Engineer: The target is an AMP-binding protein from Ruminococcus, possibly just one domain of it, and the binder is a 66-residue minibinder.

Target sequence: MTRHLEYPDCSLYGQIAKTAKAYPDGCALSYYGRRITYRKLMEMIDRCGEALSSLHIQKGDSVAVILPNMPQTVIVFYALNKLGAVANMIHPLSARGEIEYYLQLSGSKVILALDGIAEKLEGLSADTIIIVFPDSFMPLPLRIAYRIR

Starting binder: VIRLRKKDGVATGEDDDGNELRARVTDSEGNDFYLFEKRRENGIRIFVLWIPDPDDDPEVRFVPPR

What does the site look like?

Analyst: The target offers an exposed strand around I129 to I131, followed by F133 and S136, beside a helix carrying M44, R47, A51 and L55. The binder's fifth strand pairs with that strand, while its fourth lies against the helix. All structures and changes in binding here come from computation, not from measurement.

Engineer: Each design builds on the best so far, the parent. What happens with binder replacements D32→Q, L35→S, I46→V and V48→I?

Analyst: The modelled interface deteriorates, so the starting binder remains the parent. L35 originally rests on target A51 and L55, and I46 on target I129 and I131. Smaller side chains may cover these greasy patches poorly, but the design has no reliable pose to confirm that.

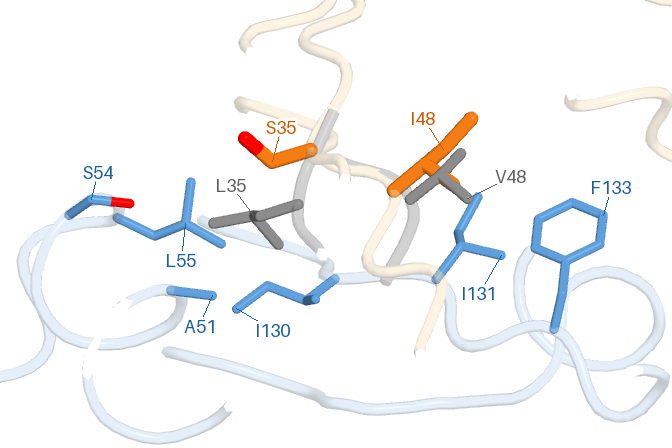
L35→S and V48→I near target A51, L55, I131 and F133, with old side chains gray, new ones orange and target residues blue. Throughout, dashed lines are the polar contacts of just the one model drawn; the description keeps to bonds found in a majority of the models.

Engineer: What about V48→A, I51→V and P52→A?

Analyst: These are predicted to weaken binding greatly. In the parent, V48 meets target F133, and I51 reaches target M44, Q72 and I75. All three replacements remove carbon, plausibly leaving gaps, though the new placement is uncertain.

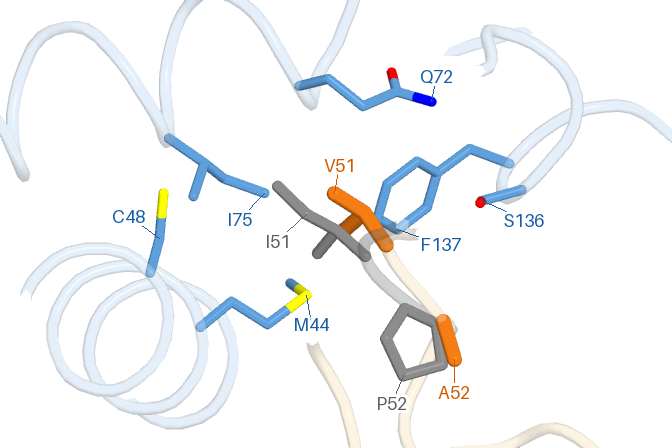
I51→V and P52→A near target M44, Q72, I75 and S136.

Engineer: And G9→A, Y34→N, V63→A and P65→V?

Analyst: The modelled interface deteriorates badly, with no trustworthy pose. Asparagine probably cannot match Y34's coverage of target M44, R47 and C48, but the residues touching target R147 and F133 change too, so the cause stays open.

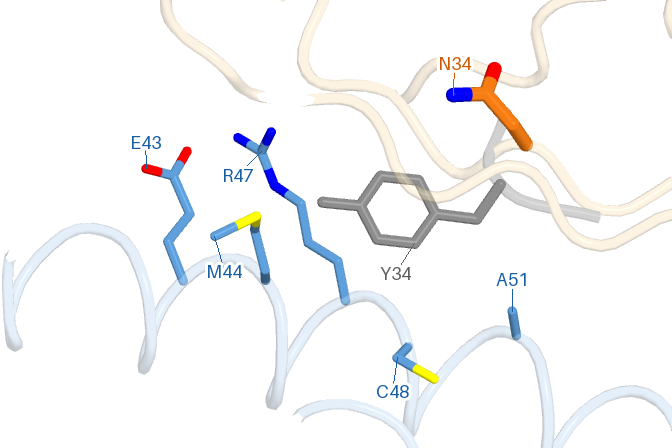
Y34→N near target M44, R47 and C48.

Engineer: How do R24→L, V25→Y, I44→T and P52→V fare?

Analyst: They are predicted to strengthen binding, and this becomes the parent. T44 keeps the contact with target I129 and adds a hydrogen bond to the backbone of target A126. Y25 brushes target R47, while L24 and V52 make no lasting contact. The binder also shifts, bringing its L4 onto target F133, so no single replacement can take the credit.

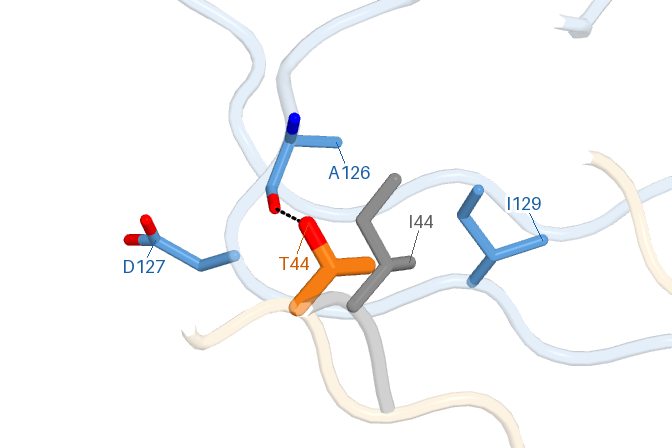
I44→T near target A126, D127 and I129.

Engineer: What do L24→F, E29→K and E59→N do?

Analyst: The modelled interface deteriorates, and the parent stays. F24 newly reaches target S54 and L55, but the pose moves, separating binder V60 from target F133 and binder F62 from target I131. The salt bridge from binder D56 to target R147 also goes. These losses may outweigh the gains.

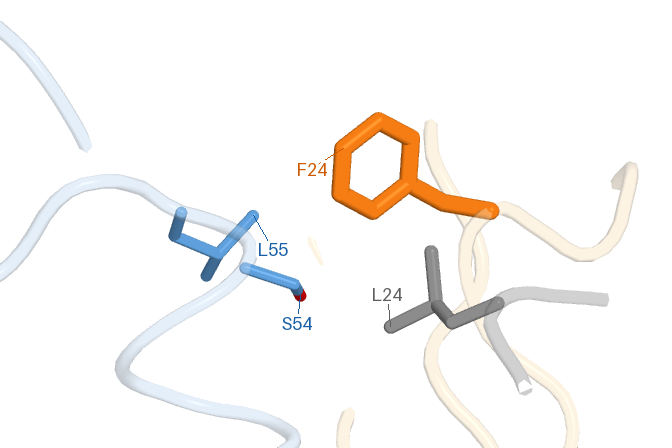
L24→F near target S54 and L55, with the old binder laid onto the new pose.

Engineer: Suppose we take D27→E, S28→I, L49→P and I51→K.

Analyst: Binding is predicted to weaken sharply, and no dependable pose emerges. L49 pairs with the backbone of target I131, and proline lacks the amide hydrogen used in strand pairing. Lysine puts a charge where I51 meets target F137. Either could be costly.

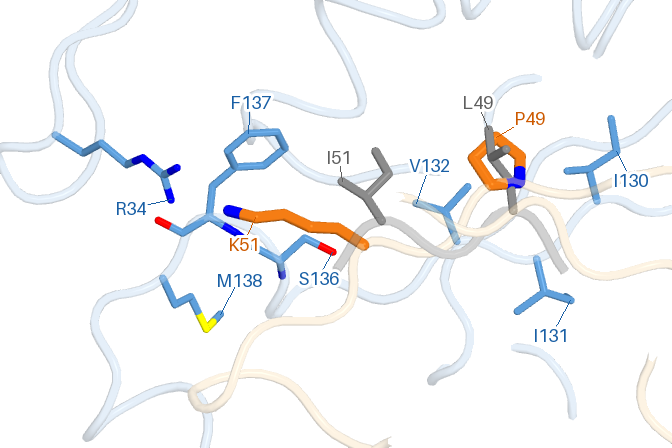
L49→P and I51→K near target I131, V132 and F137, with the variant laid onto the earlier pose.

Engineer: What comes of D27→S, F33→V and V48→L?

Analyst: The modelled interface improves, and all three carry forward. The longer L48 spans target I131 and F133, where valine reaches only F133. Position 33 moves from target M44 to R47, which S27 also grazes. Binder D32 now lies on M44 and forms a salt bridge with R47. Better coverage of both strand and helix may explain the gain.

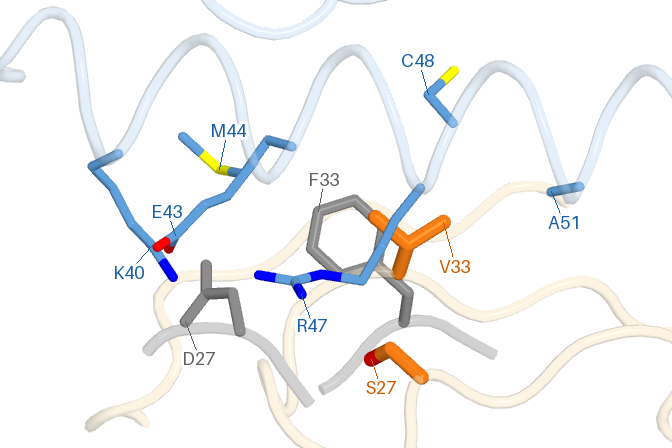
F33→V and D27→S near target M44, R47 and C48.

Engineer: And L4→E, L35→I and L49→A?

Analyst: This design is predicted to weaken binding severely. I35 keeps leucine's contacts, but E4 loses target F133. A49 still pairs through its backbone, yet gives up target I130 and V132. That suggests strand pairing needs hydrophobic packing alongside it.

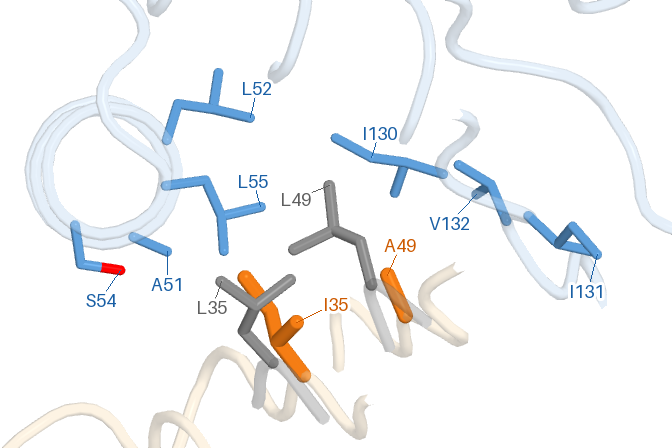
L49→A and L35→I near target A51, L55, I130 and V132.

Engineer: What about G30→A with R61→M?

Analyst: The pair is predicted to strengthen binding, giving a new parent. Alanine's methyl turns a glancing contact with target R47 into real packing, and M61 lightly touches target R147. Removing a positive charge near that arginine might also help. Binder T44 trades its hydrogen bond for contact with target D127.

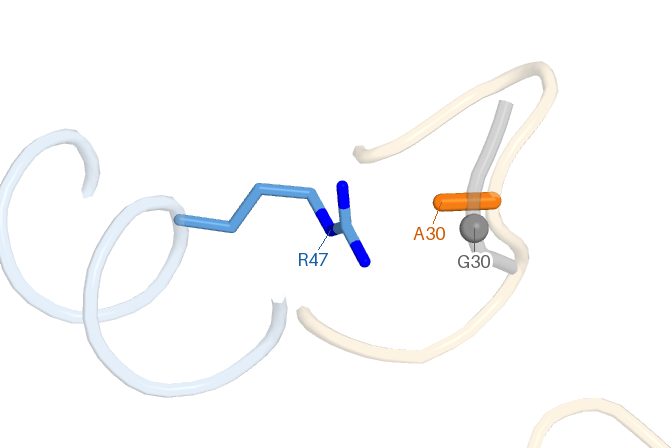
G30→A beside target R47.

Engineer: How about Y25→A, L49→D, I51→S and P65→A?

Analyst: The modelled interface deteriorates drastically, and the placement is unreliable. In this parent, Y25 covers target R47, E50 and A51 and hydrogen-bonds to E50. L49 sits on target I130, I51 on target Q72 and I75, and P65 on target A118, E119 and E122. Making all four smaller or polar probably strips away too much packing.

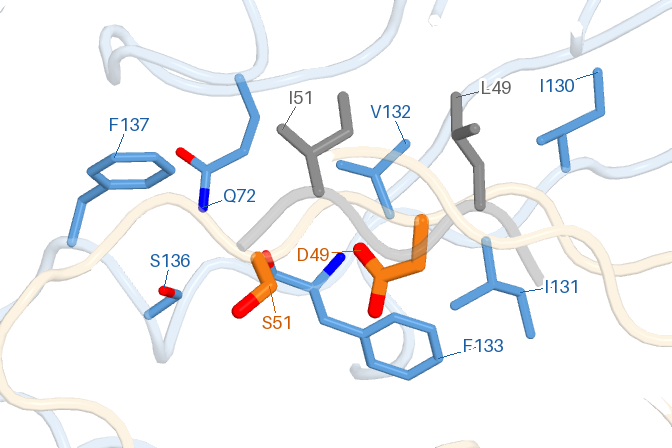
L49→D and I51→S near target Q72, I130 and V132, with the variant laid onto the earlier pose.

Engineer: What is the effect of M61→Q and F62→K?

Analyst: Binding is predicted to weaken. F62's ring lies on target D115 and F133, whereas K62 only skims target R147, and Q61 adds little. Binder L4 also leaves F133, and a salt bridge to target E122 is lost. Uncovering F133 is a plausible cause.

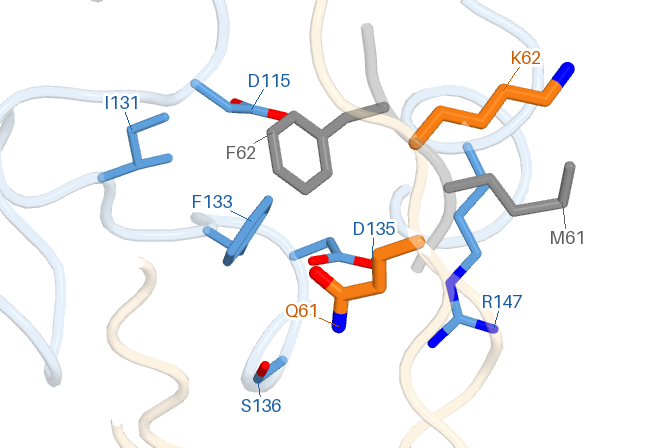
F62→K and M61→Q near target D115, F133 and R147.

Engineer: And L4→N with Y25→F?

Analyst: The modelled interface deteriorates steeply. N4 loses target F133, as glutamate does. F25 still touches target E50 and A51, but leaves R47 and has no hydroxyl to bond with E50. The pair cannot tell us which loss matters more.

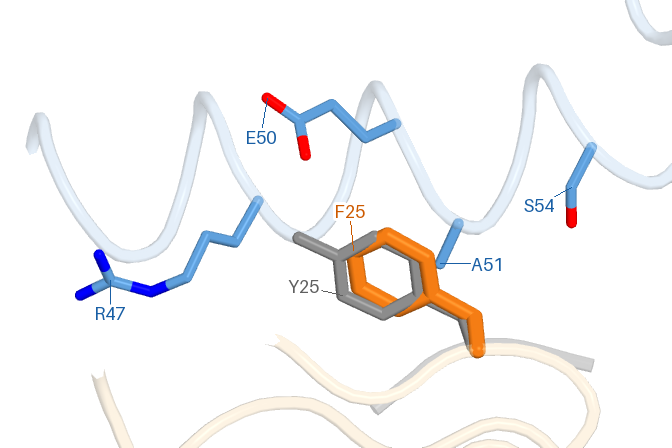
Y25→F near target R47, E50 and A51.

Engineer: Where do D32→N, R45→P, F47→Y and P58→S lead?

Analyst: The modelled interface improves, making this the parent. N32 exchanges the salt bridge with target R47 for a hydrogen bond to the backbone of target E43, and binder D53 gains a salt bridge with target K40. Y47 keeps phenylalanine's strand pairing and its packing on target L55, T128 and I130. S58 makes no steady contact. P45 loses the pairing with target D127 and I129, so that end of the strand seems dispensable, though the contacts leave the net gain partly unexplained.

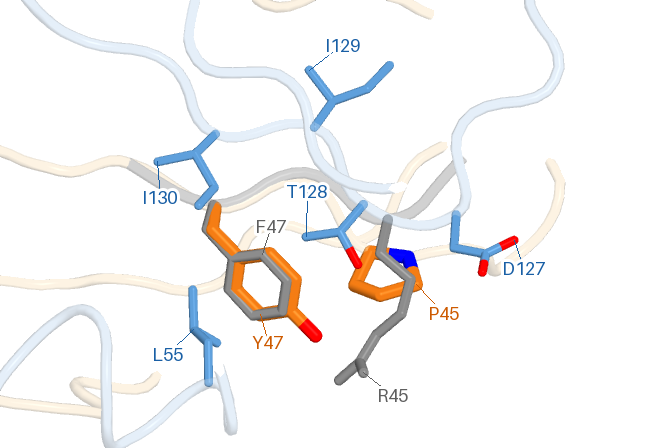
F47→Y and R45→P near target L55, D127, I129 and I130.

Engineer: What happens with V52→W and R66→Y?

Analyst: They are predicted to weaken binding greatly. W52 touches target S136 as valine does, and Y66 gains target A118. However, binder L4 and V60 both come off target F133. The added bulk may disturb the fit around that ring.

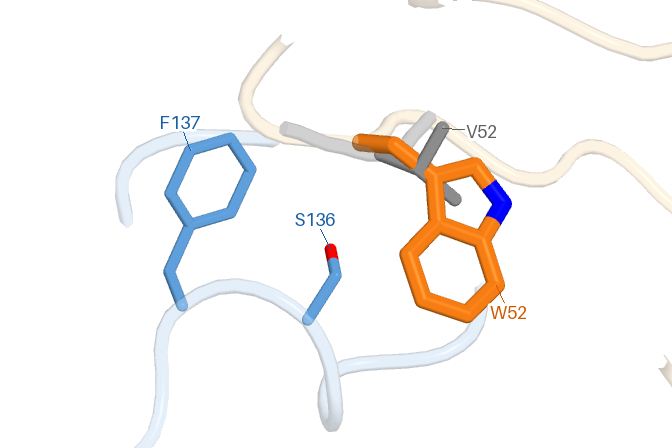
V52→W near target S136 and F137.

Engineer: And S27→Y, V33→L and F62→L?

Analyst: The modelled interface deteriorates badly. L33 and L62 keep their predecessors' partners, but Y27 and binder A30 both lose their packing on target R47. This loop may need small residues to sit close, although that hardly explains so large a drop.

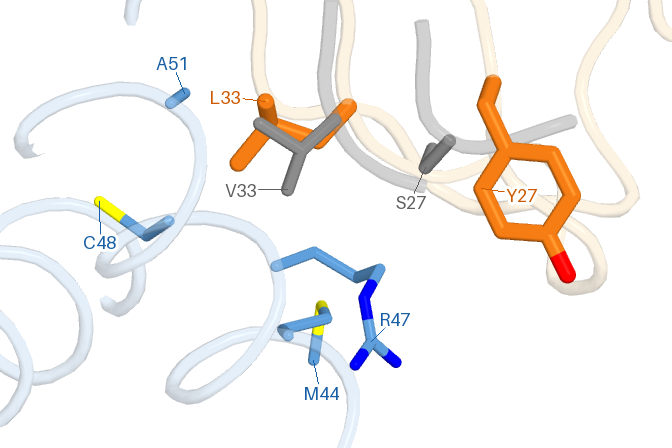
V33→L and S27→Y near target R47 and C48.

Engineer: What about Y25→P, A30→P, Y47→F and I51→T?

Analyst: Binding is predicted to weaken sharply. F47 preserves tyrosine's contacts, but P25 abandons target R47, E50 and A51, and P30 only grazes R47. T51 hydrogen-bonds to target Q72 and S136 while losing I75. Those polar gains apparently cannot repay the lost packing.

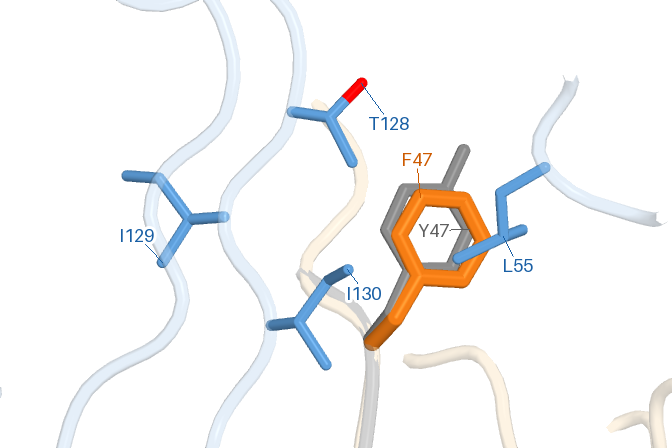
Y47→F near target L55, T128 and I130.

Engineer: How do Y47→W and I51→F compare with the parent?

Analyst: The modelled interface deteriorates. F51 keeps target Q72 and I75 and adds C48, V76, V132 and F137. But W47 loses target T128, and binder V33 and V52 lose contacts too. The larger rings may crowd the interface, so touching more residues need not mean fitting better.

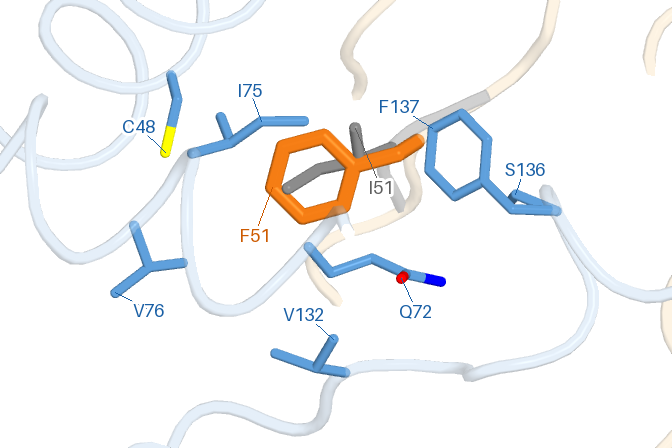
I51→F among target C48, Q72, I75, V76, V132 and F137.

Engineer: And L49→K with D56→V?

Analyst: These are predicted to weaken binding severely. K49 keeps the strand pairing and extends from target I130 to C48 and L52, but a charge in such nonpolar surroundings is probably costly. V56 also gives up aspartate's salt bridge with target R34.

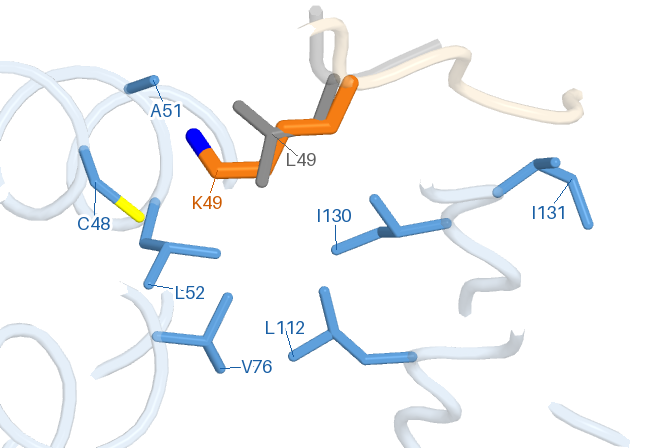
L49→K among target C48, L52 and I130.

Engineer: What follows from Y25→H, V52→I and D55→L?

Analyst: The modelled interface deteriorates. I52 still meets target S136, but H25 loses target R47 and the hydrogen bond to E50, much as phenylalanine does. L55 in the binder cannot keep aspartate's salt bridge with target K40. Both losses may contribute.

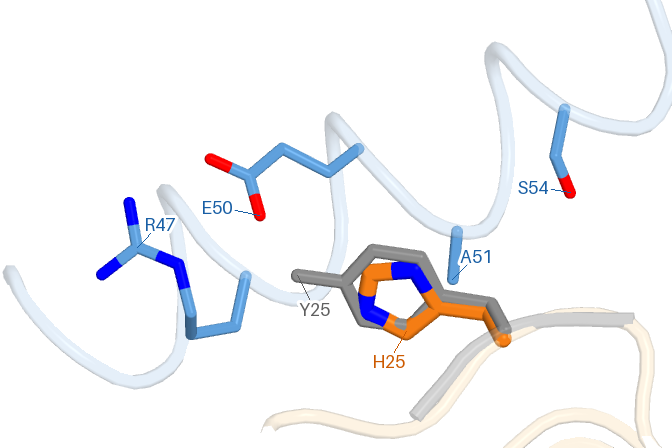
Y25→H near target R47, E50 and A51.

Engineer: Which design is best overall?

Analyst: The parent formed by D32→N, R45→P, F47→Y and P58→S. It also inherits R24→L, V25→Y, I44→T, P52→V, D27→S, F33→V, V48→L, G30→A and R61→M. It is predicted to bind far more strongly than the starting binder, with a confidently modelled interface.

Final binder: VIRLRKKDGVATGEDDDGNELRALYTSSEANNVYLFEKRRENGTPIYLLWIVDPDDDSEVMFVPPR

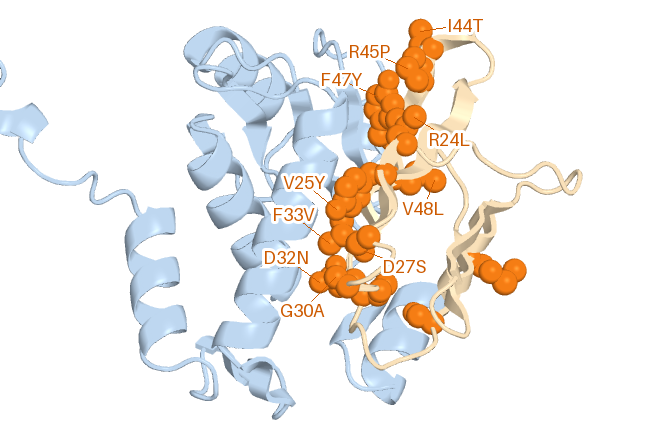
The final complex, with the target pale blue, the binder pale orange and side chains that differ from the start as orange spheres.

Engineer: So what does this target want from a binder?

Analyst: Since replacements come in groups, preferences at single positions are inferences. The predictions favor a strand paired with target I129 and I131, carrying tyrosine or phenylalanine at binder position 47, leucines at 48 and 49, and isoleucine at 51. Around target F133, they favor hydrophobic cover from binder L4, L48, W50, V60 and F62.

Along the target helix, they favor binder Y25 bonding to E50, small residues at 27 and 30 against R47, and L35 on A51 and L55. Binder aspartates at 53, 55 and 56 complement target R34 and K40.

They disfavor charge, proline or alanine at binder position 49, smaller or polar side chains at 51, polar ones at 4 and 62, and extra bulk that adds contacts in one place while loosening the fit elsewhere.